# Designing a minibinder against a BolA-like protein

The target was a BolA-like family protein from Candidatus Endolissoclinum faulkneri. Its site combined the edge of a β-sheet with a neighbouring helix and nearby loops. All structures and outcomes here were computed, and none came from an experiment.

Target sequence: MTIAETIQIKLQKAFAPSMMEITDESDMHIGHAGKRSESETHFRIIIVSPIFDKLSRVQRYRMVHNVIANELENAVHAVSMMLCSPNEFWKKN

Starting binder, 92 residues: QPARNIEAYEEDGELRIRLVVRDAELMYYAIALADLAGVDELHIERDPDLGLEVYLPEEDLAKLRRRAPGISLADVARRVEARAQAYIREDQ

Computed backbone of the complex, before any changes:
């Protein structure tokens, strides 16, 4: 099971998102020291979930970090995260 | 002992903040930087050679500069550190 698949399973179970996107961006990263990224080292995660409604940014990121702590601390080098309620997300799109 | 825990610099159109902090604190700095720019997405990098960083890509740096015209990199670092430390204290 890939790191991406593990993250997706954990986040789906924890947040029952109305929309979720997990993208491996390792090949797209230019590396600011000129290094190429190995696969599954750079992820972009977007979660839209009603669970985030009325939660602060700190609370949302803490919840996500706790769910995927092992992957973020041991395997993932770079992560981008956007954590929205459905109302916040549809207002911007 | 280093004199600074935080250094902001600009590279390839991105604003980057190099941090000498515990890994557990890194997310608070990323949130603080996103707050300053008024954006929803945070960005964290853990590089074994370069260390711990949080950053704004080019489009978000442009938003920061529209919100705070003329802000210096030193001012960004100072404001991000103050905000992150406030978040850390609230979480205790």
């Amino acid at each position: 099971m890939t790191i991406a698949e593990t993250i997706q399973i954990k986040l789906q179970k924890a947040f029952a998102p109305s929309m979720m996107e997990i993208t491996d961006e390792s090949d797209m990263h230019i590396g600011h020291a000129g290094k190429r990224s190995e696969s599954e080292t750079h992820f972009r995660i977007i979660i839209v979930s009603p669970i985030f409604d009325k939660l602060s940014r700190v609370q949302r990121y803490r919840m996500v970090h706790n769910v995927i702590a092992n992957e973020l601390e041991n395997a993932v080098h770079a992560v981008s995260m956007m954590l929205c309620s459905p109302n916040e997300f549809w207002k911007k799109n | 002992q280093p004199a600074r825990n935080i250094e902001a610099y600009e590279e390839d159109g991105e604003l980057r903040i190099r941090l000498v902090v515990r890994d557990a604190e890194l997310m608070y700095y990323a949130i603080a930087l996103a707050d300053l720019a008024g954006v929803d997405e945070l960005h964290i990098e853990r590089d074994p050679d370069l260390g711990l960083e949080v950053y704004l890509p080019e489009e978000d740096l442009a938003k920061l500069r529209r919100r705070a015209p003329g802000i210096s990199l030193a001012d960004v670092a100072r404001r991000v550190e103050a905000r992150a430390q406030a978040y850390i204290r609230e979480d205790q």

The binder's third strand paired with the target's sheet through backbone hydrogen bonds, including L42 to target M81 and I44 to target V79. Its first helix lay against target R57, V58, Y61 and R62, while its first and fourth strands reached target H32. Each mutant was built on the running best and compared with it. All substitutions were in the binder.

## The sheet edge and its surroundings

For E41Q with Y87W, predicted binding was lower. E41, in the loop before the binder's third strand, had formed a salt bridge with target R44 and rested against target S80 and M82. Glutamine lost the bridge and the M82 contact, and hydrogen-bonded to S80 while binder H43 stopped doing so. In the third helix, W87 touched target V58 as the tyrosine had. The lost charge was a plausible cause, though this pair could not establish it.

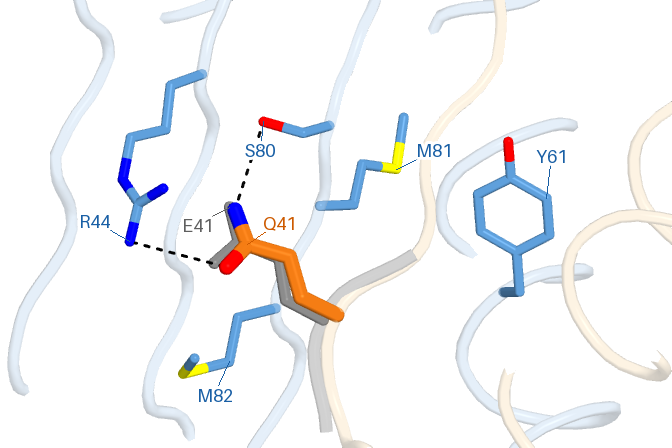
E41Q near target R44, S80 and M82, with the old side chain in gray, the new one in orange and target residues in blue. In every panel, a dashed line is a polar contact in that particular model; only those that persist from model to model count as bonds in the text.

Under L42Y, the modelled interaction was disfavoured. Tyrosine kept this strand position's contacts with target Y61 and M81, including the backbone pairing. However, binder D40 lost its backbone hydrogen bond to target Y61 and its contact with target M82. The larger, polar-tipped ring may have displaced the adjoining loop.

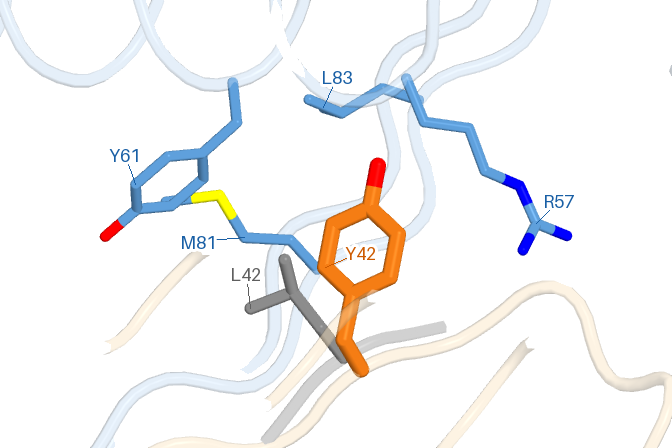
L42Y with target R57, Y61, M81 and L83.

The predicted verdict on D12E was neutral. Neither acid made steady contact with the target from this binder loop, so the extra methylene had little to act on.

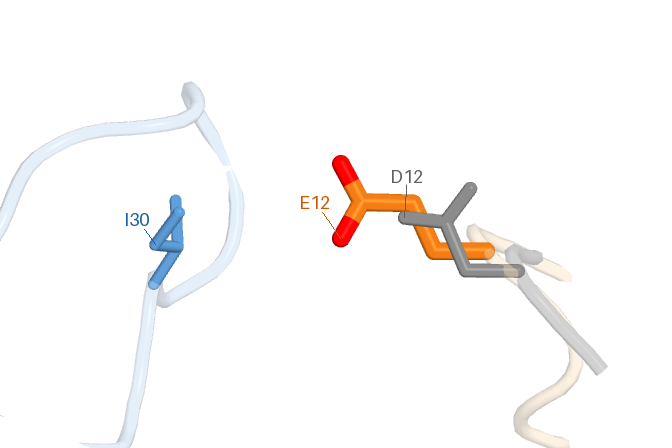
D12E with target I30.

Computed engagement of the target was essentially unchanged by L50I with E53T, both in the fourth strand. L50 had leaned on target H32 and E53 had grazed it, whereas neither replacement made steady contact. That suggested this flank contributed little.

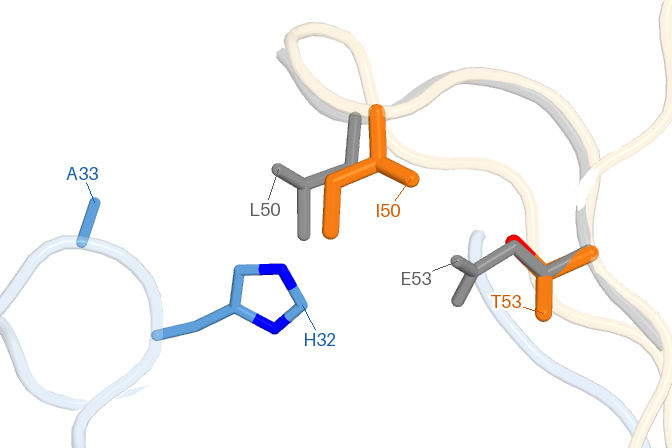
L50I and E53T with target H32 and A33.

For I31F with E41V, predicted binding fell. In the first helix, F31 touched target R57, V58 and Y61 as isoleucine had. V41 retained contact with target M82 but lost S80 and the R44 salt bridge. Binder V39 and D40 also lost backbone hydrogen bonds to target R57 and Y61 respectively, and binder M27 left target R62. Crowding by the ring, the missing charge, or both could have been responsible.

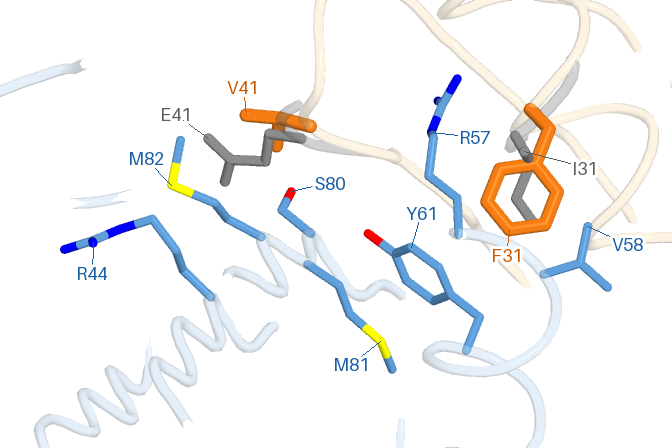
E41V and I31F with target R44, R57, V58, Y61 and M82.

With E53D and D91S, the interaction was expected to be largely unaffected. D53 made no steady contact, and binder L50 slipped off target H32. In the third helix, serine gave up D91's salt bridge and only brushed target R62. An ion pair near a chain end may add little, since water competes well for exposed charges.

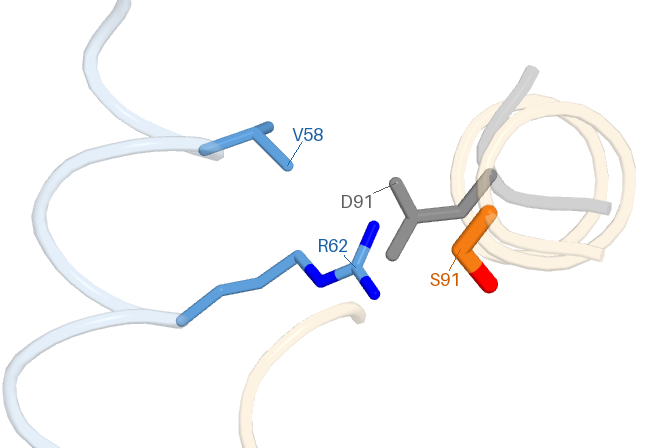
D91S with target V58 and R62.

V39A came out neutral in the prediction. This loop residue hydrogen-bonded to target R57 through its backbone, which alanine could do too. Binder E41 gained contact with target M81 while binder D40 lost its backbone bond to target Y61, so losing that bond did not always bring a penalty.

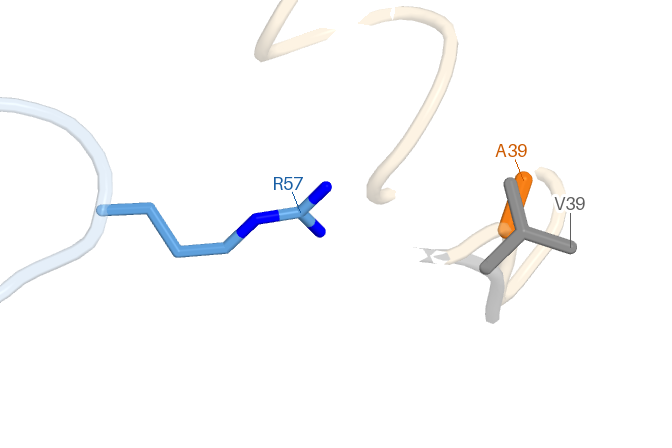
V39A with target R57.

Modelled engagement waned with E41Q alone. Glutamine lost the salt bridge to target R44 and only skimmed that residue and target S80, M81 and M82. Because glutamine is about the size of glutamate, this single substitution pointed to the negative charge as important for holding the loop against the sheet.

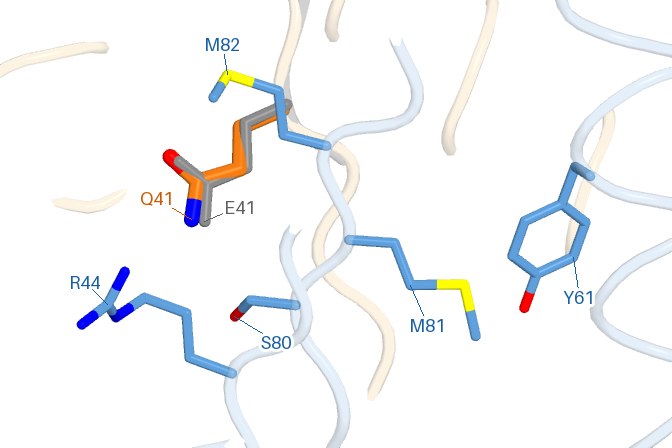
E41Q with target R44, S80, M81 and M82.

## The flank facing target H32

For E11R, predicted binding held steady. E11, in the first strand, had hydrogen-bonded to target H32. Arginine made no steady contact, and binder L50 lost its hold on the same histidine. Tolerance of a charge reversal was further evidence that this flank mattered little.

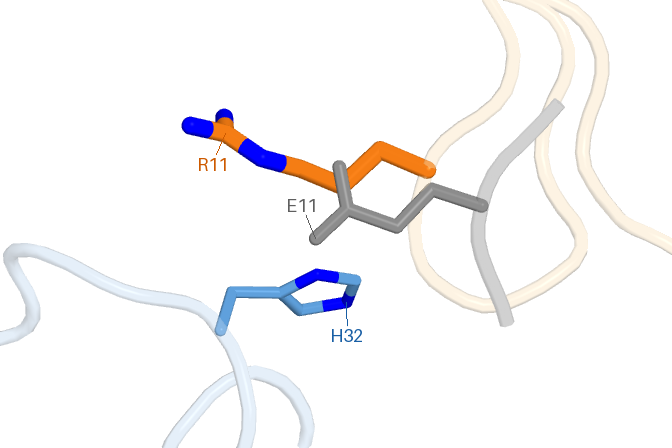
E11R with target H32.

Under D12W, the computed interaction was much the same. Aspartate had made no steady contact from this loop, and even tryptophan only grazed target H32. A large hydrophobic ring generally needs a surface to bury itself against, and it apparently found little here.

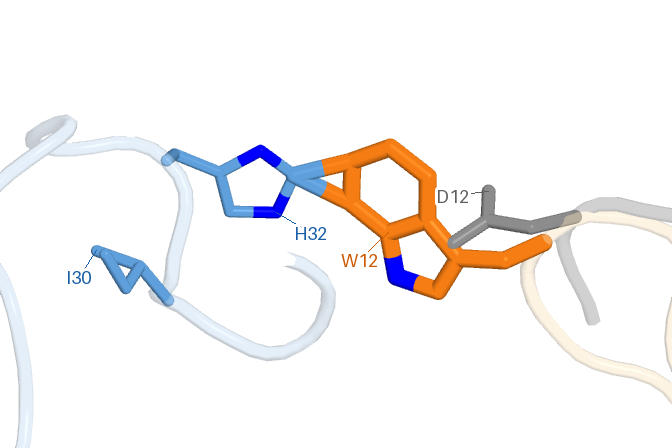
D12W with target I30 and H32.

## Along and beyond the binder's first helix

The modelled verdict on D35E was neutral. The longer acid still lay against target R57 but no longer formed aspartate's salt bridge, and binder L50 lost contact with target H32. This ion pair appeared dispensable.

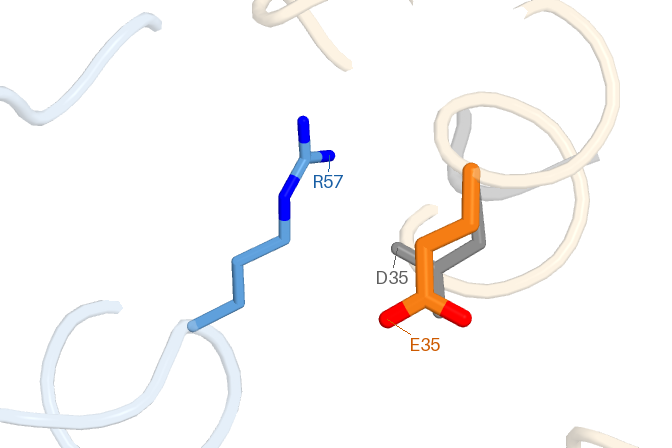
D35E with target R57.

Predicted engagement persisted at about the same level with Y28L. Leucine covered target V58 as tyrosine had, while binder M27 shifted from target R62 to M81. A nonpolar contact seemed sufficient at position 28, with no need for the ring or its hydroxyl.

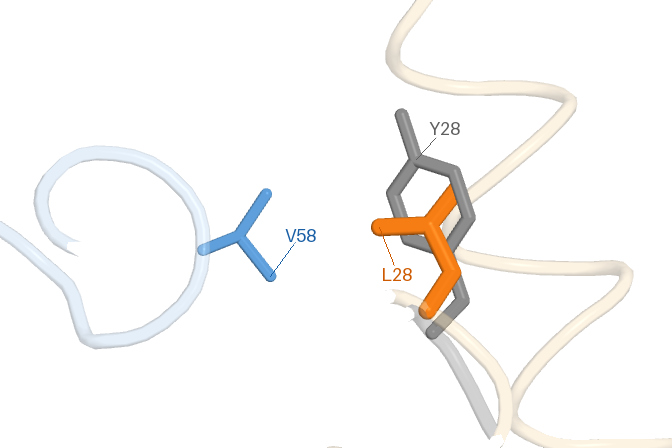
Y28L with target V58.

For D23L, predicted binding was higher, and this mutant became the running best. Aspartate, at the start of the first helix, had made no steady contact, whereas leucine settled against target L72 and E73. Elsewhere, binder I44 gained packing against target V79, binder R46 a hydrogen bond to the backbone of target V76, and binder D91 a contact with target V58. Leucine probably helped by burying nonpolar surface beside L72, and perhaps by removing a negative charge near E73.

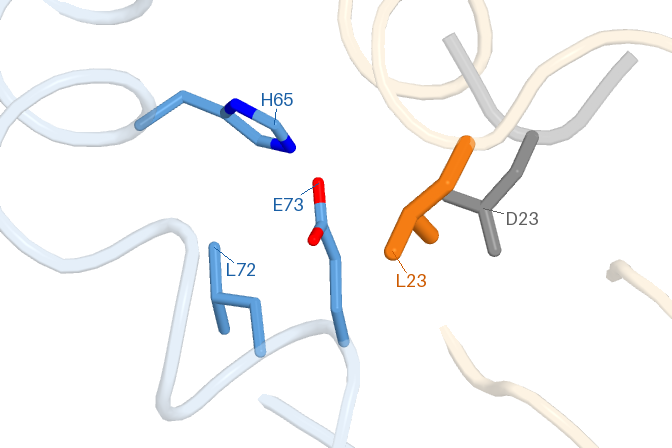
D23L with target H65, L72 and E73.

With A68H added to the D23L design, the interaction was expected to be largely unaffected. Neither residue made steady target contact from this loop. Binder E41 lost its packing against target R44, and binder D91 its packing against target V58, with no evident cost.

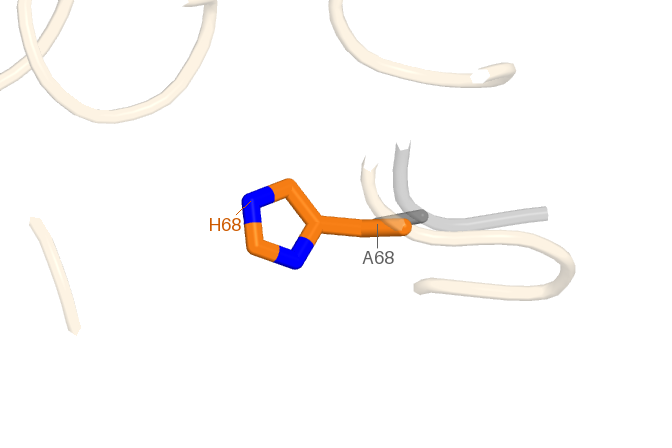
A68H, with no target residue close enough to be drawn.

D35E, now on the D23L background, was predicted to be neutral. Here aspartate only brushed target R57, and glutamate did the same. The added length brought no benefit in either background.

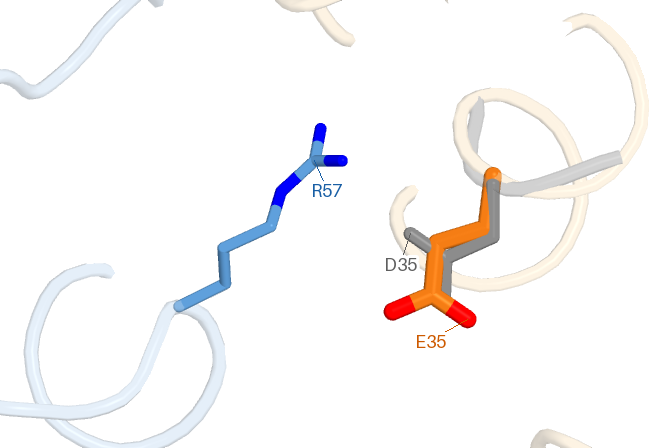
D35E with target R57.

## Where the first helix and third strand meet the target

Computed engagement waned sharply with A24S and E41D. In the first helix, serine only grazed target H65, as alanine had. D41 kept the salt bridge to target R44 and the contact with target M82, but lost glutamate's packing against R44 and S80. Position 41 may therefore have needed reach as well as charge. Serine, which is more polar and less helix-friendly than alanine, could also have contributed, and the contacts did not fully explain so large a drop.

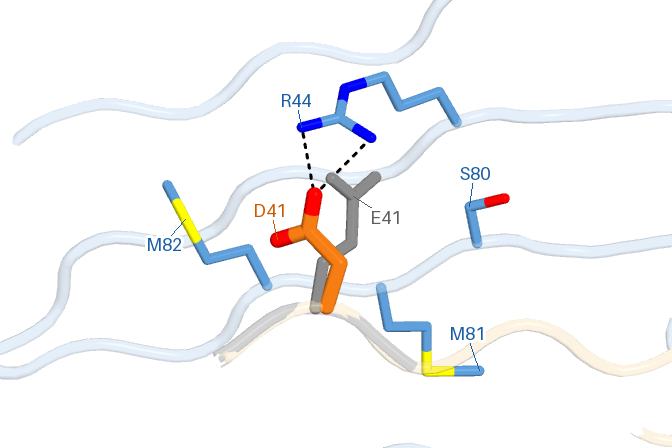
E41D with target R44, S80, M81 and M82.

For V39I with E45V, predicted binding was lower. I39 preserved the loop's backbone bond to target R57. In the third strand, E45 had rested on target A78, but valine made only glancing contact with A78 and H77. Several contacts that had arrived with D23L disappeared: binder L23 with target E73, I44's packing against target V79, and R46's bond to target V76. Binder Y28 gained a hydrogen bond to target R62 and binder R46 touched target E73, evidently without compensating. Neither substitution could be blamed alone.

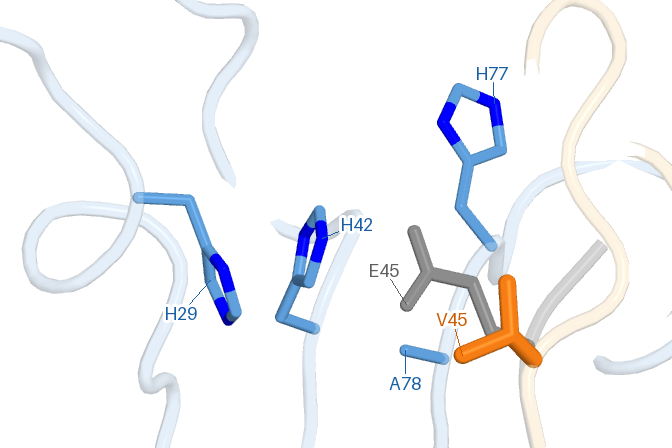
E45V with target H29, H42, H77 and A78.

Under M27V with L42I, the modelled interaction was favoured, and both substitutions joined D23L in the running best. In the first helix, valine kept methionine's contact with target Y61 and gave up R62. On this background L42 had packed only against target Y61, while I42 also packed against target M81 and kept the backbone pairing. Isoleucine suits β-strands, and the two compact side chains may have fitted better around Y61, although their contributions were not separated.

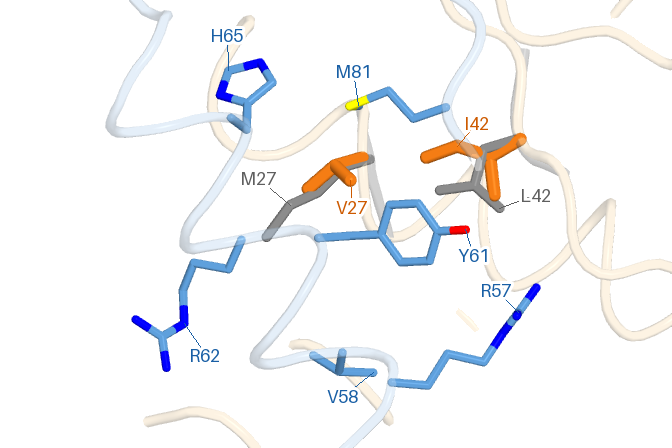
L42I and M27V with target Y61, R62, H65 and M81.

The predicted verdict on I44M was neutral, so it was not kept. Methionine preserved the strand's backbone bond and packing with target V79 and also reached target H65, while binder D40 lost a salt bridge to target R57. The extra reach brought no net benefit, possibly because a flexible side chain costs more to hold in place.

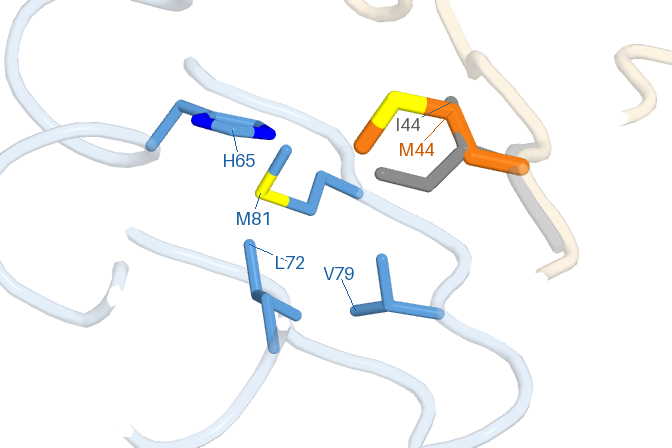
I44M with target H65, L72, V79 and M81.

## What the target wants from a binder

The best design carried D23L, M27V and L42I. It was predicted to bind far better than the starting design, with a confidently modelled interface.

Final sequence: QPARNIEAYEEDGELRIRLVVRLAELVYYAIALADLAGVDEIHIERDPDLGLEVYLPEEDLAKLRRRAPGISLADVARRVEARAQAYIREDQ

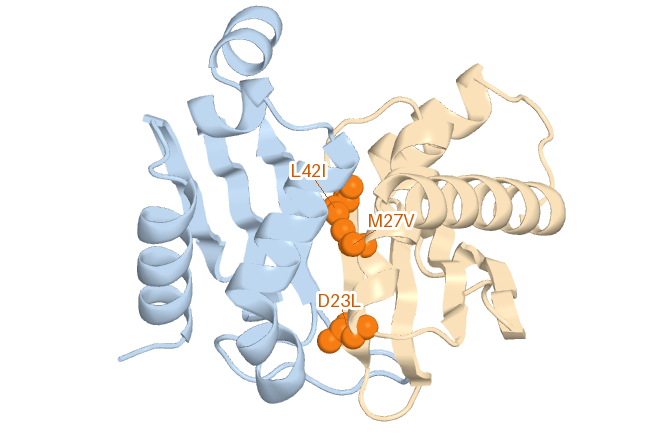
The whole final complex, with the target in pale blue, the binder in pale orange and side chains that differ from the start as orange spheres.

The predictions favoured a binder that paired a strand with the target's sheet, with binder I42, I44 and R46 backbone-bonded to target M81, V79 and H77. Beside that strand they favoured aliphatic side chains: leucine at binder position 23 against target L72 and E73, and valine at 27 together with isoleucine at 42 around target Y61. Binder I31 and Y28 covered target V58, with leucine serving equally well at 28, and methionine was tolerated at 44.

Among the charged contacts, the clearest predicted preference was for glutamate at binder position 41, facing target R44. Every mutant that replaced it fared worse, although only glutamine was tried alone. Binder D40 and R46 made further polar contacts but were never varied. The salt bridges from binder D35 and D91, and the flank facing target H32, appeared to matter little.

The predictions argued for avoiding tyrosine at binder position 42 and any loss of charge at 41. Shortening the acid at 41, along with A24S, I31F, V39I, E45V and Y87W, deserved caution, because each appeared only in an unfavourable pair.